The target was a nucleotidyltransferase domain-containing protein from Adlercreutzia.

Target sequence: MGNCFLAPRWPLGPSGRSRVTLAVSIWSARGGVVENSAIRTPAHPVGISDGLIEELASAIAGRVPGVRELILFGSRADGTYSSDSDLDLFVLVDGYERDRLHTTMACAAAAAAPARRRGLKRDVIAASVGDYRQRRAMAGSVEQEVYLKGVTIYAA

Starting minibinder sequence: MSEEERRKAYREMKKLAGEVFDRADEEDADPDEVIEKLEKLYYDFVKKYPDKENKEFFEDVFLDILRR

The predicted pose of the binder on its target:
């Protein structure tokens, strides 16, 4: 019951993610309808549908407490993907309920059916805000790749 | 653990985790059942080598296995 804290709306660093540009585009297209979804439409093609993005967000946030963001990384984030490319997904959480491994297992399990229904192999890893902040400075880390090139598809 | 022991542990963990996933595919297992088996596997290794440095090693190995 201690997970009442809402995640900050902004990205955790100056990663260059296109969240603001995308939000402006969404508002223009809607003619004033207020978006109540936390879904973020990518500013460039990433090779997965809005339907899959919504399914991933619902499944993961429904199983895992404290999800702040879902962030694509790898080839889909940098635009070099093919139809056979993995779904490389980073899950940013407030904190681990038990530890990073258990949280990652839960996220991977939640993503499995949505990914399988689309013929995608999943590559899922989770990190707490604290671990993300520490590890994004480490050369070669997945956190650094996410920080520099990640594409946010969900933000609580 | 020595580097040789770490390499043997990595190969064994990867083999056993692969068998969990293979059986899950054959049985169309519930994701919660798969998680439970993977968690037991992880903790069995941690119990053998309880030092903090070994726990961190096993965590990193398991995260690597889950990605691939």
């Amino acid at each position: 019951m201690g997970n009442c804290f809402l995640a900050p709306r902004w990205p955790l660093g100056p990663s260059g993610r296109s969240r603001v540009t995308l939000a402006v585009s969404i508002w223009s297209a809607r003619g004033g309808v207020v978006e109540n979804s936390a879904i973020r439409t990518p500013a460039h093609p990433v090779g997965i549908s809005d339907g899959l993005i919504e399914e991933l967000a619902s499944a993961i946030a429904g199983r895992v407490p404290g999800v702040r963001e879902l962030i694509l990384f790898g080839s889909r984030a940098d635009g070099t993907y093919s139809s056979d490319s993995d779904l490389d997904l980073f899950v940013l959480v407030d904190g681990y309920e038990r530890d990073r491994l258990h949280t990652t297992m839960a996220c991977a399990a939640a993503a499995a059916a949505p990914a399988r229904r689309r013929g995608l192999k999943r590559d899922v890893i989770a990190a707490s805000v604290g671990d993300y902040r520490q590890r994004r400075a480490m050369a070669g880390s997945v956190e650094q790749e996410v920080y520099l090139k990640g594409v946010t598809i969900y933000a609580a | 653990m020595s580097e040789e022991e770490r390499r043997k542990a990595y190969r064994e963990m990867k083999k056993l985790a692969g068998e969990v996933f293979d059986r899950a595919d054959e049985e169309d297992a519930d994701p919660d059942e798969v998680i439970e088996k993977l968690e037991k596997l992880y903790y069995d290794f941690v119990k053998k080598y309880p030092d903090k440095e070994n726990k961190e090693f096993f965590e990193d190995v398991f995260l690597d296995i889950l990605r691939r």

All structures and binding outcomes described here were predicted by computation, not measured.

## Candidate 1: E39D

E39D ranked better than the starting design and became the baseline for further changes. The glutamate, in the binder's second helix, had formed a salt bridge with the target's R98, and the shorter aspartate kept it. The binder settled into a somewhat different position, where its L66 made a backbone hydrogen bond to target R122 and its L63 lost contact with target R100. The gain may have come from this repositioning, since the charge pairing was unchanged.

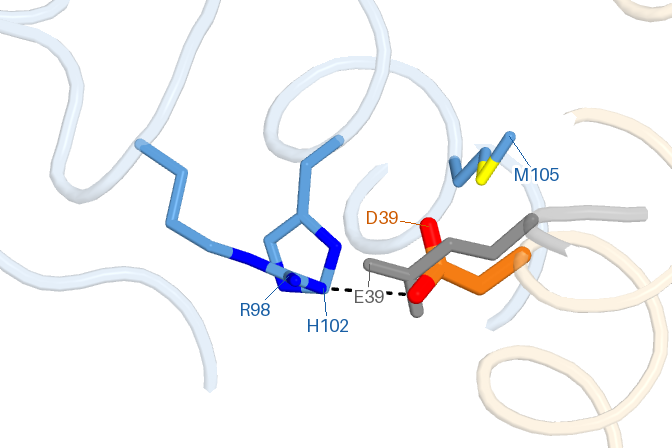
E39D near target R98, H102 and M105, with the old side chain in gray, the new one in orange and target residues in blue. Each close-up shows one of several predicted models, with close polar atoms joined by dashes; the discussion ignores those that don't recur across predictions.

## Candidate 2: E33R

E33R came out about level with the baseline in the prediction and was not kept. Neither side chain at this second-helix position touched the target consistently, which probably explains why reversing the charge mattered so little. Elsewhere, binder D28 gained a salt bridge with target R116 and binder L63 returned to target R100, with no clear benefit.

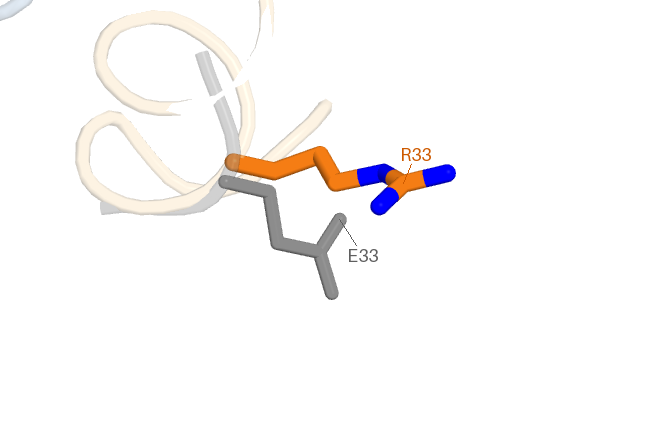
E33R, with no target residue close enough to be drawn.

## Candidate 3: D39A/E59M/F62W

D39A/E59M/F62W ranked far lower, and the baseline stayed. The variant could not be placed reliably on the target, so only its old contacts offered clues. Alanine removed the charge that had paired binder D39 with target R98. In the third helix, F62 had rested against target L101 and M105, where the larger tryptophan may not have fitted, while E59 had held no lasting contact. The changes' separate effects could not be told apart.

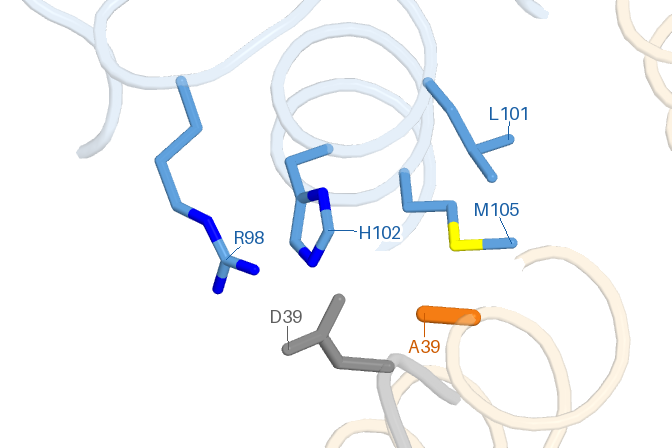
D39A with target R98, L101, H102 and M105.

## Candidate 4: L38M/Y42T/L66I

L38M/Y42T/L66I came out far behind in the prediction, with no dependable binding arrangement, and was dropped. All three original side chains had touched M105 in a target helix, with Y42 also covering target L101 and L66 meeting target T104. Threonine is much smaller than tyrosine, and methionine and isoleucine are shaped differently from leucine. Together they may have spoiled the fit around this largely hydrophobic patch.

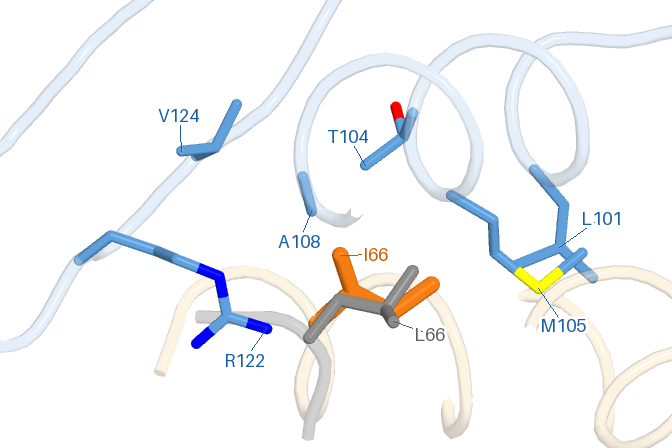
L66I among target L101, T104, M105, A108, R122 and V124.

## Candidate 5: R67F

R67F was predicted to impair binding severely and was discarded. The arginine, at the end of the binder's third helix, had lain against D123 and I125 on a target strand and formed a salt bridge with D123. With phenylalanine, the position of the whole binder became uncertain. A rigid, uncharged ring apparently could not replace a long, flexible side chain that offered both nonpolar contact and a positive tip.

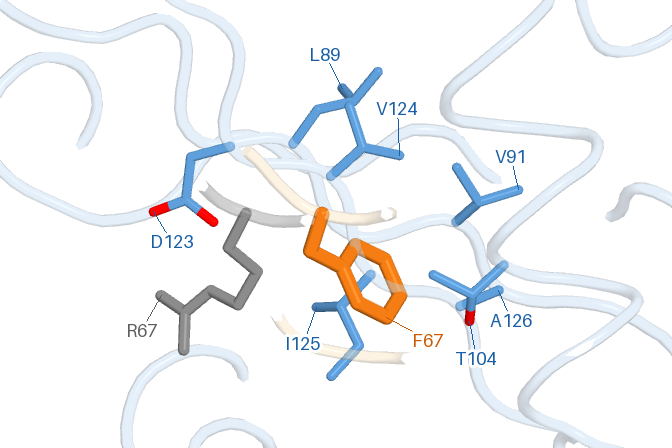
R67F laid onto the earlier design's pose, near target T104, D123, V124 and I125.

## Candidate 6: L63A

With L63A, the design ranked far worse and no trustworthy complex emerged, so the leucine stayed. From the binder's third helix it had reached target L101 and T104. Alanine favors helices but is too short to fill the same space, which suggested that the interface depended on the leucine's hydrophobic bulk.

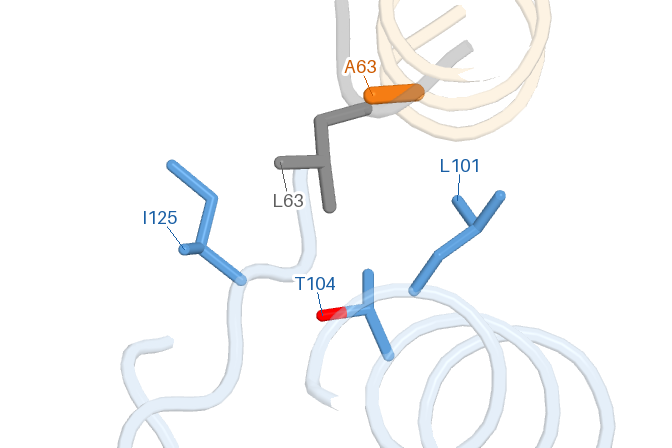
L63A with target L101, T104 and I125.

## Candidate 7: I35V

I35V came out far ahead in the prediction and joined E39D in the baseline. In the binder's second helix, isoleucine had contacted target A106 and A109, whereas valine nestled against H102, M105 and A106. Binder F21, in the first helix, also reached target A108, while binder R67 stopped lying against target D123 but kept the salt bridge. Alanines leave a shallow surface, and removing one carbon plausibly let the binder sit more snugly along it.

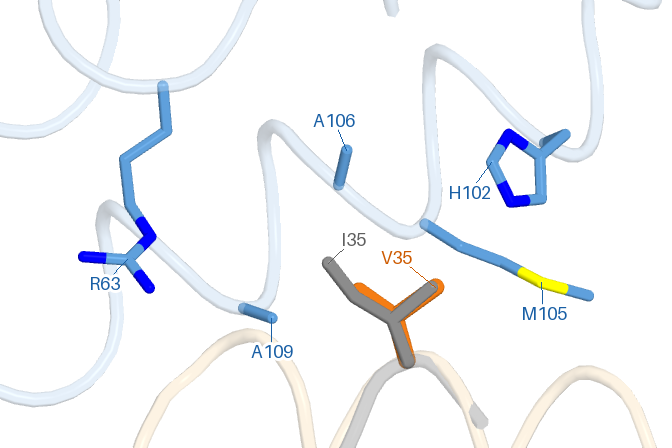
I35V with target R63, H102, M105, A106 and A109.

## Candidate 8: Y42F/R67W/R68K

Y42F/R67W/R68K ranked far lower and was not adopted. The binder moved on the target, and its F42 retained target L101 but not M105. Tryptophan at position 67 leaned on target F73, D123 and I125, giving up arginine's salt bridge with D123 and its contact with V142. At the binder's C terminus, R68 had only grazed target R122, and lysine only grazed D123. Losing R67 was a plausible cause, given R67F, but this candidate did not isolate it.

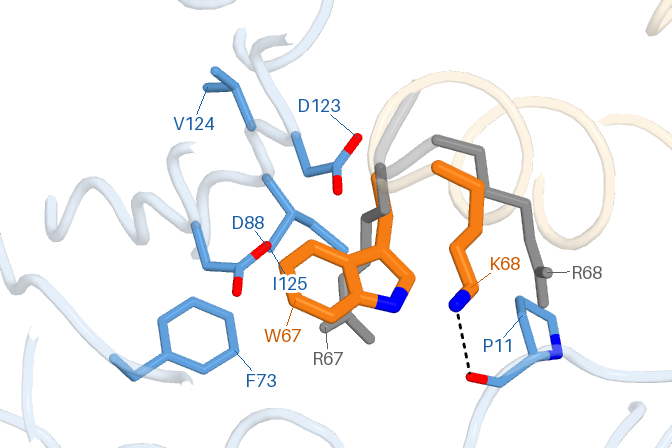
R67W and R68K, with the old binder laid onto the new pose, near target F73, D88, D123 and I125.

## Candidate 9: V35N/Y42Q/L66Y

V35N/Y42Q/L66Y fell far behind in the prediction and was set aside without a credible bound structure. Binder V35 had sat against target H102, M105 and A106, and Y42 against target L101 and M105, so the two amides put polar groups at mostly nonpolar sites. Tyrosine added bulk where binder L66 had met target T104 and M105. Any of these could have disturbed the fit.

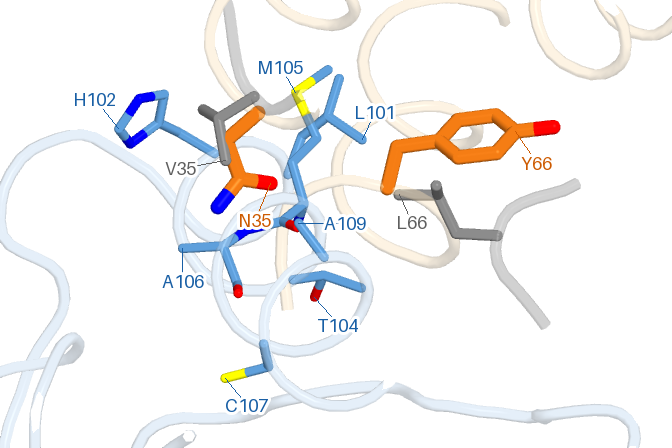
L66Y and V35N laid onto the earlier design's pose, near target H102, T104, M105, A106 and A109.

## Candidate 10: L66S

L66S ranked far worse, leaving the baseline as it was. Leucine had spanned target T104 and M105, but the small, polar serine reached only T104. Binder Y42 also lost target M105, and binder R68 came close to the similarly charged target R122. Renewed close contact between binder R67 and target D123 did not compensate. Position 66 seemed to need enough nonpolar surface to cover the methionine.

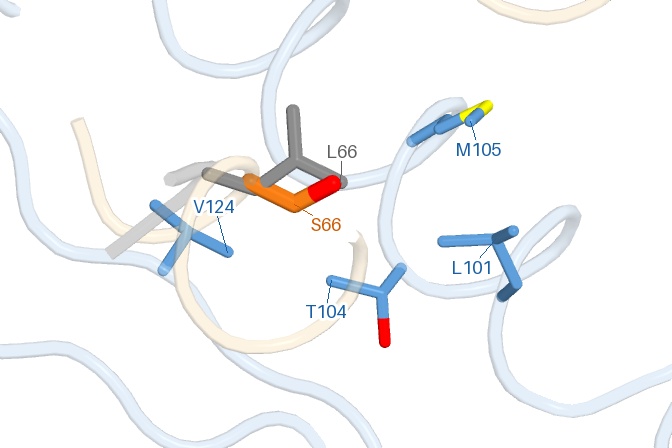
L66S with target L101, T104, M105 and V124.

## Candidate 11: E59D/L66Y/R68F

E59D/L66Y/R68F was predicted to impair binding greatly and was not carried forward. How it would sit on the target was unresolved. Binder E59 and R68 had merely brushed target L101 and R122, respectively, whereas L66 had been seated against target T104 and M105. That made an oversized tyrosine the likeliest cause, although L66Y was not tested alone.

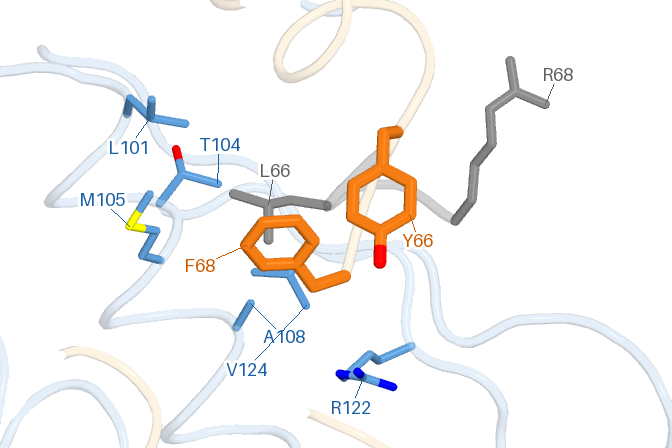
L66Y and R68F laid onto the earlier design's pose, near target T104, M105, R122 and V124.

## Candidate 12: Y43N/L66I/R67Y

Y43N/L66I/R67Y ranked far lower and was discarded. Position 43, in the binder's second helix, had no regular target contact before or after. I66 preserved the contacts with target T104 and M105 and added a backbone hydrogen bond to target R122, though binder Y42 lost M105. Like tryptophan, tyrosine at position 67 met target F73, D123 and I125 without the salt bridge or the V142 contact. This again suggested that a ring was a poor substitute for arginine, though the other changes may have contributed.

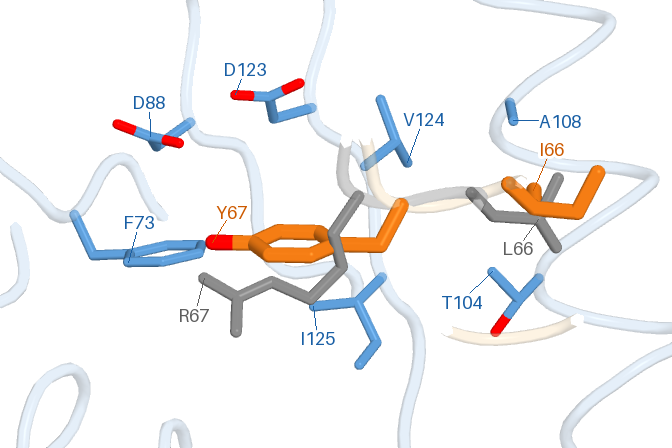
R67Y and L66I with target F73, T104, D123, V124 and I125.

## Candidate 13: V34I

V34I ranked about the same as the baseline, which was retained. Both side chains reached from the binder's second helix to target A109, so the extra carbon was accommodated without finding a new partner. A hydrogen bond appeared between binder D39 and target H102 but brought no clear advantage.

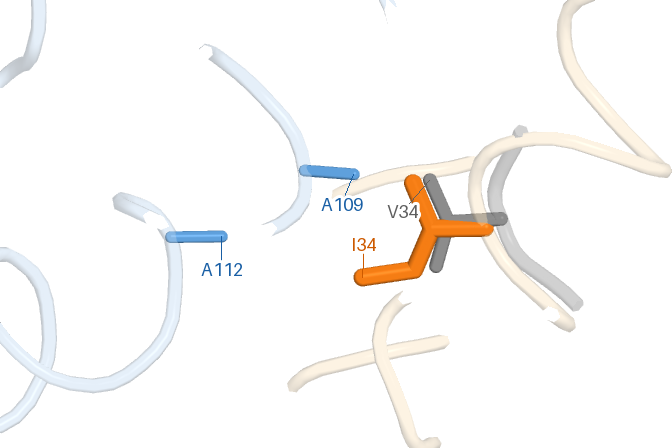
V34I beside target A109 and A112.

## Candidate 14: K40E/Y42F/R68S

K40E/Y42F/R68S ranked higher, and all three changes entered the baseline. Binder position 40 stayed clear of the target, and F42 kept target L101 while releasing M105. Where R68 had skimmed target R122, serine made a backbone hydrogen bond to target K121. That bond, and less positive charge near these basic residues, may have helped, but no single change could be credited. Y42F had also been in candidate 8, so it was evidently tolerated in at least one setting.

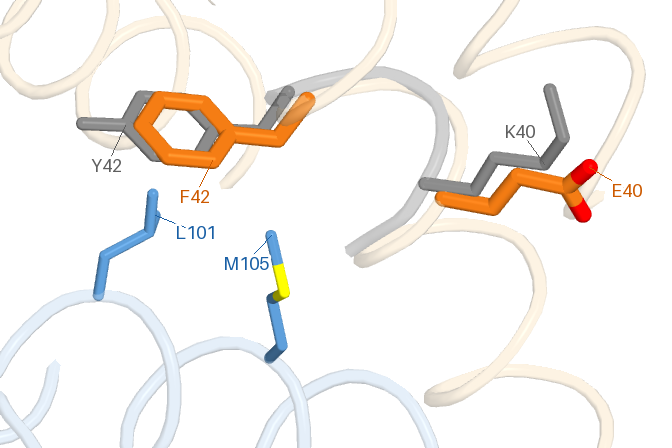
Y42F and K40E, with target L101 and M105.

## Candidate 15: E26R/V34I/F62M

E26R/V34I/F62M was predicted to improve binding and became the baseline. Position 26, in the binder's first helix, had no persistent target contact with either side chain. I34 stayed on target A109, and M62 touched target L101 and M105 as phenylalanine had. Binder D39 gained its hydrogen bond to target H102, but V34I alone had produced that without ranking better. The flexible methionine may have fitted the patch more closely, or the charge reversal may have helped indirectly. The contacts did not settle the question.

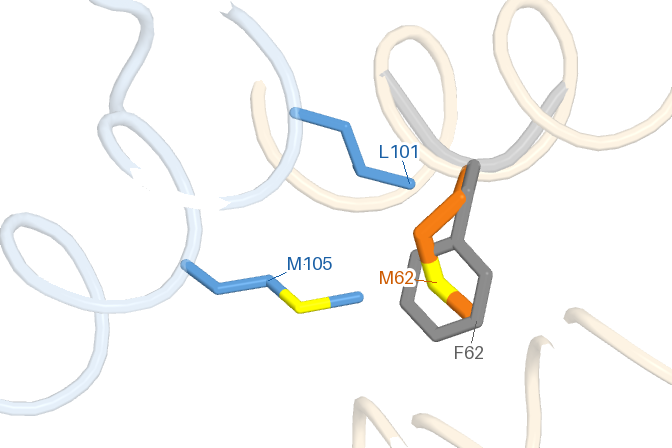
F62M, with the old binder laid onto the new pose, beside target L101 and M105.

## Candidate 16: L38D

L38D came out far behind in the prediction and was not kept. Aspartate still reached from the binder's second helix to target M105, but set a negative charge against a hydrophobic side chain. Binder F21 lost target A108 and A112, and the bond between binder D39 and target H102 disappeared. The cost of burying a carboxylate probably loosened the surrounding interface.

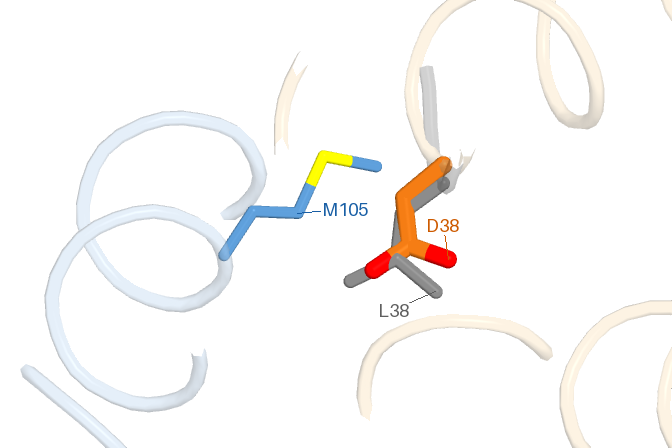
L38D beside target M105.

## Candidate 17: D32H/M62R/R67E

D32H/M62R/R67E ranked far worse, with no reliable placement on the target, and the baseline stood. Histidine removed the acid that had paired binder D32 with target R63. Arginine brought a charge to where binder M62 had covered target L101 and M105. Binder R67 had lain along target I125 and V142, and glutamate there risked repulsion from nearby target D123. Each was a plausible liability, and none was isolated.

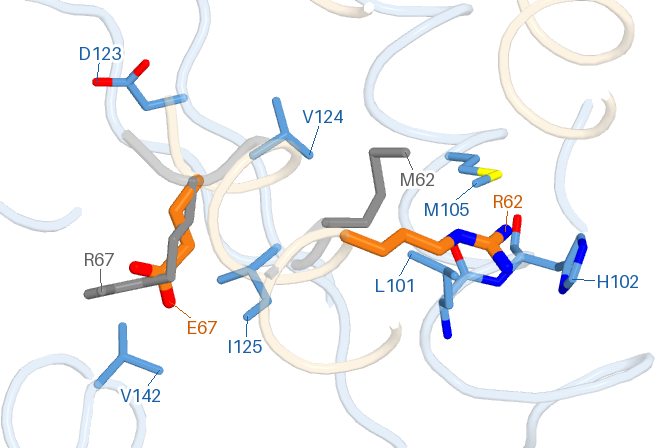
M62R and R67E laid onto the earlier design's pose, near target L101, M105, D123, I125 and V142.

## The final design

Candidate 15 was the best overall, carrying E26R/V34I/I35V/E39D/K40E/Y42F/F62M/R68S. It ranked far better than the starting design, and its interface was predicted with confidence.

Final sequence: MSEEERRKAYREMKKLAGEVFDRADREDADPDEIVEKLDELFYDFVKKYPDKENKEFFEDVMLDILRS

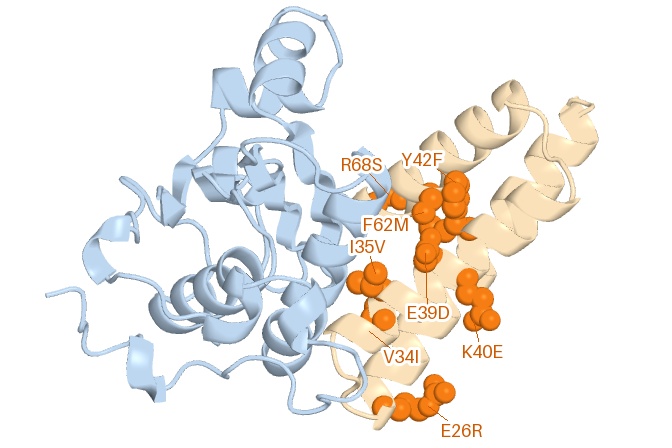
The final complex, with the target in pale blue, the binder in pale orange and side chains that differ from the start as orange spheres.

## What the predictions favored

The predictions favored close hydrophobic cover of the target helix bearing L101, T104, M105, A106 and A109. Binder L38, L63 and L66 were central, and making any one of them alanine, serine or aspartate, as tested, carried a large penalty. Valine suited binder position 35 much better than isoleucine. Position 34 accepted either, position 42 tyrosine or phenylalanine, and position 62 phenylalanine or methionine. Binder F21 and P31 extended the cover over the target's alanines.

Around this core, the favored design paired acids with target arginines: binder D39 with R98, D32 with R63, and D25 and D28 with R116. The worth of each pair was not established separately. Beside the target's strands, binder L66 and S68 made backbone hydrogen bonds to V124 and K121. Arginine was preferred at binder position 67, and every candidate replacing it ranked far worse. Its final contacts were with target I125 and V142, so its length and shape may have mattered as well as its charge.

The predictions argued against shrinking the core leucines, putting polar or charged groups against target M105, and placing aromatic rings at binder position 67. Larger rings at positions 62 and 66 also looked unfavorable, though they appeared only alongside other changes.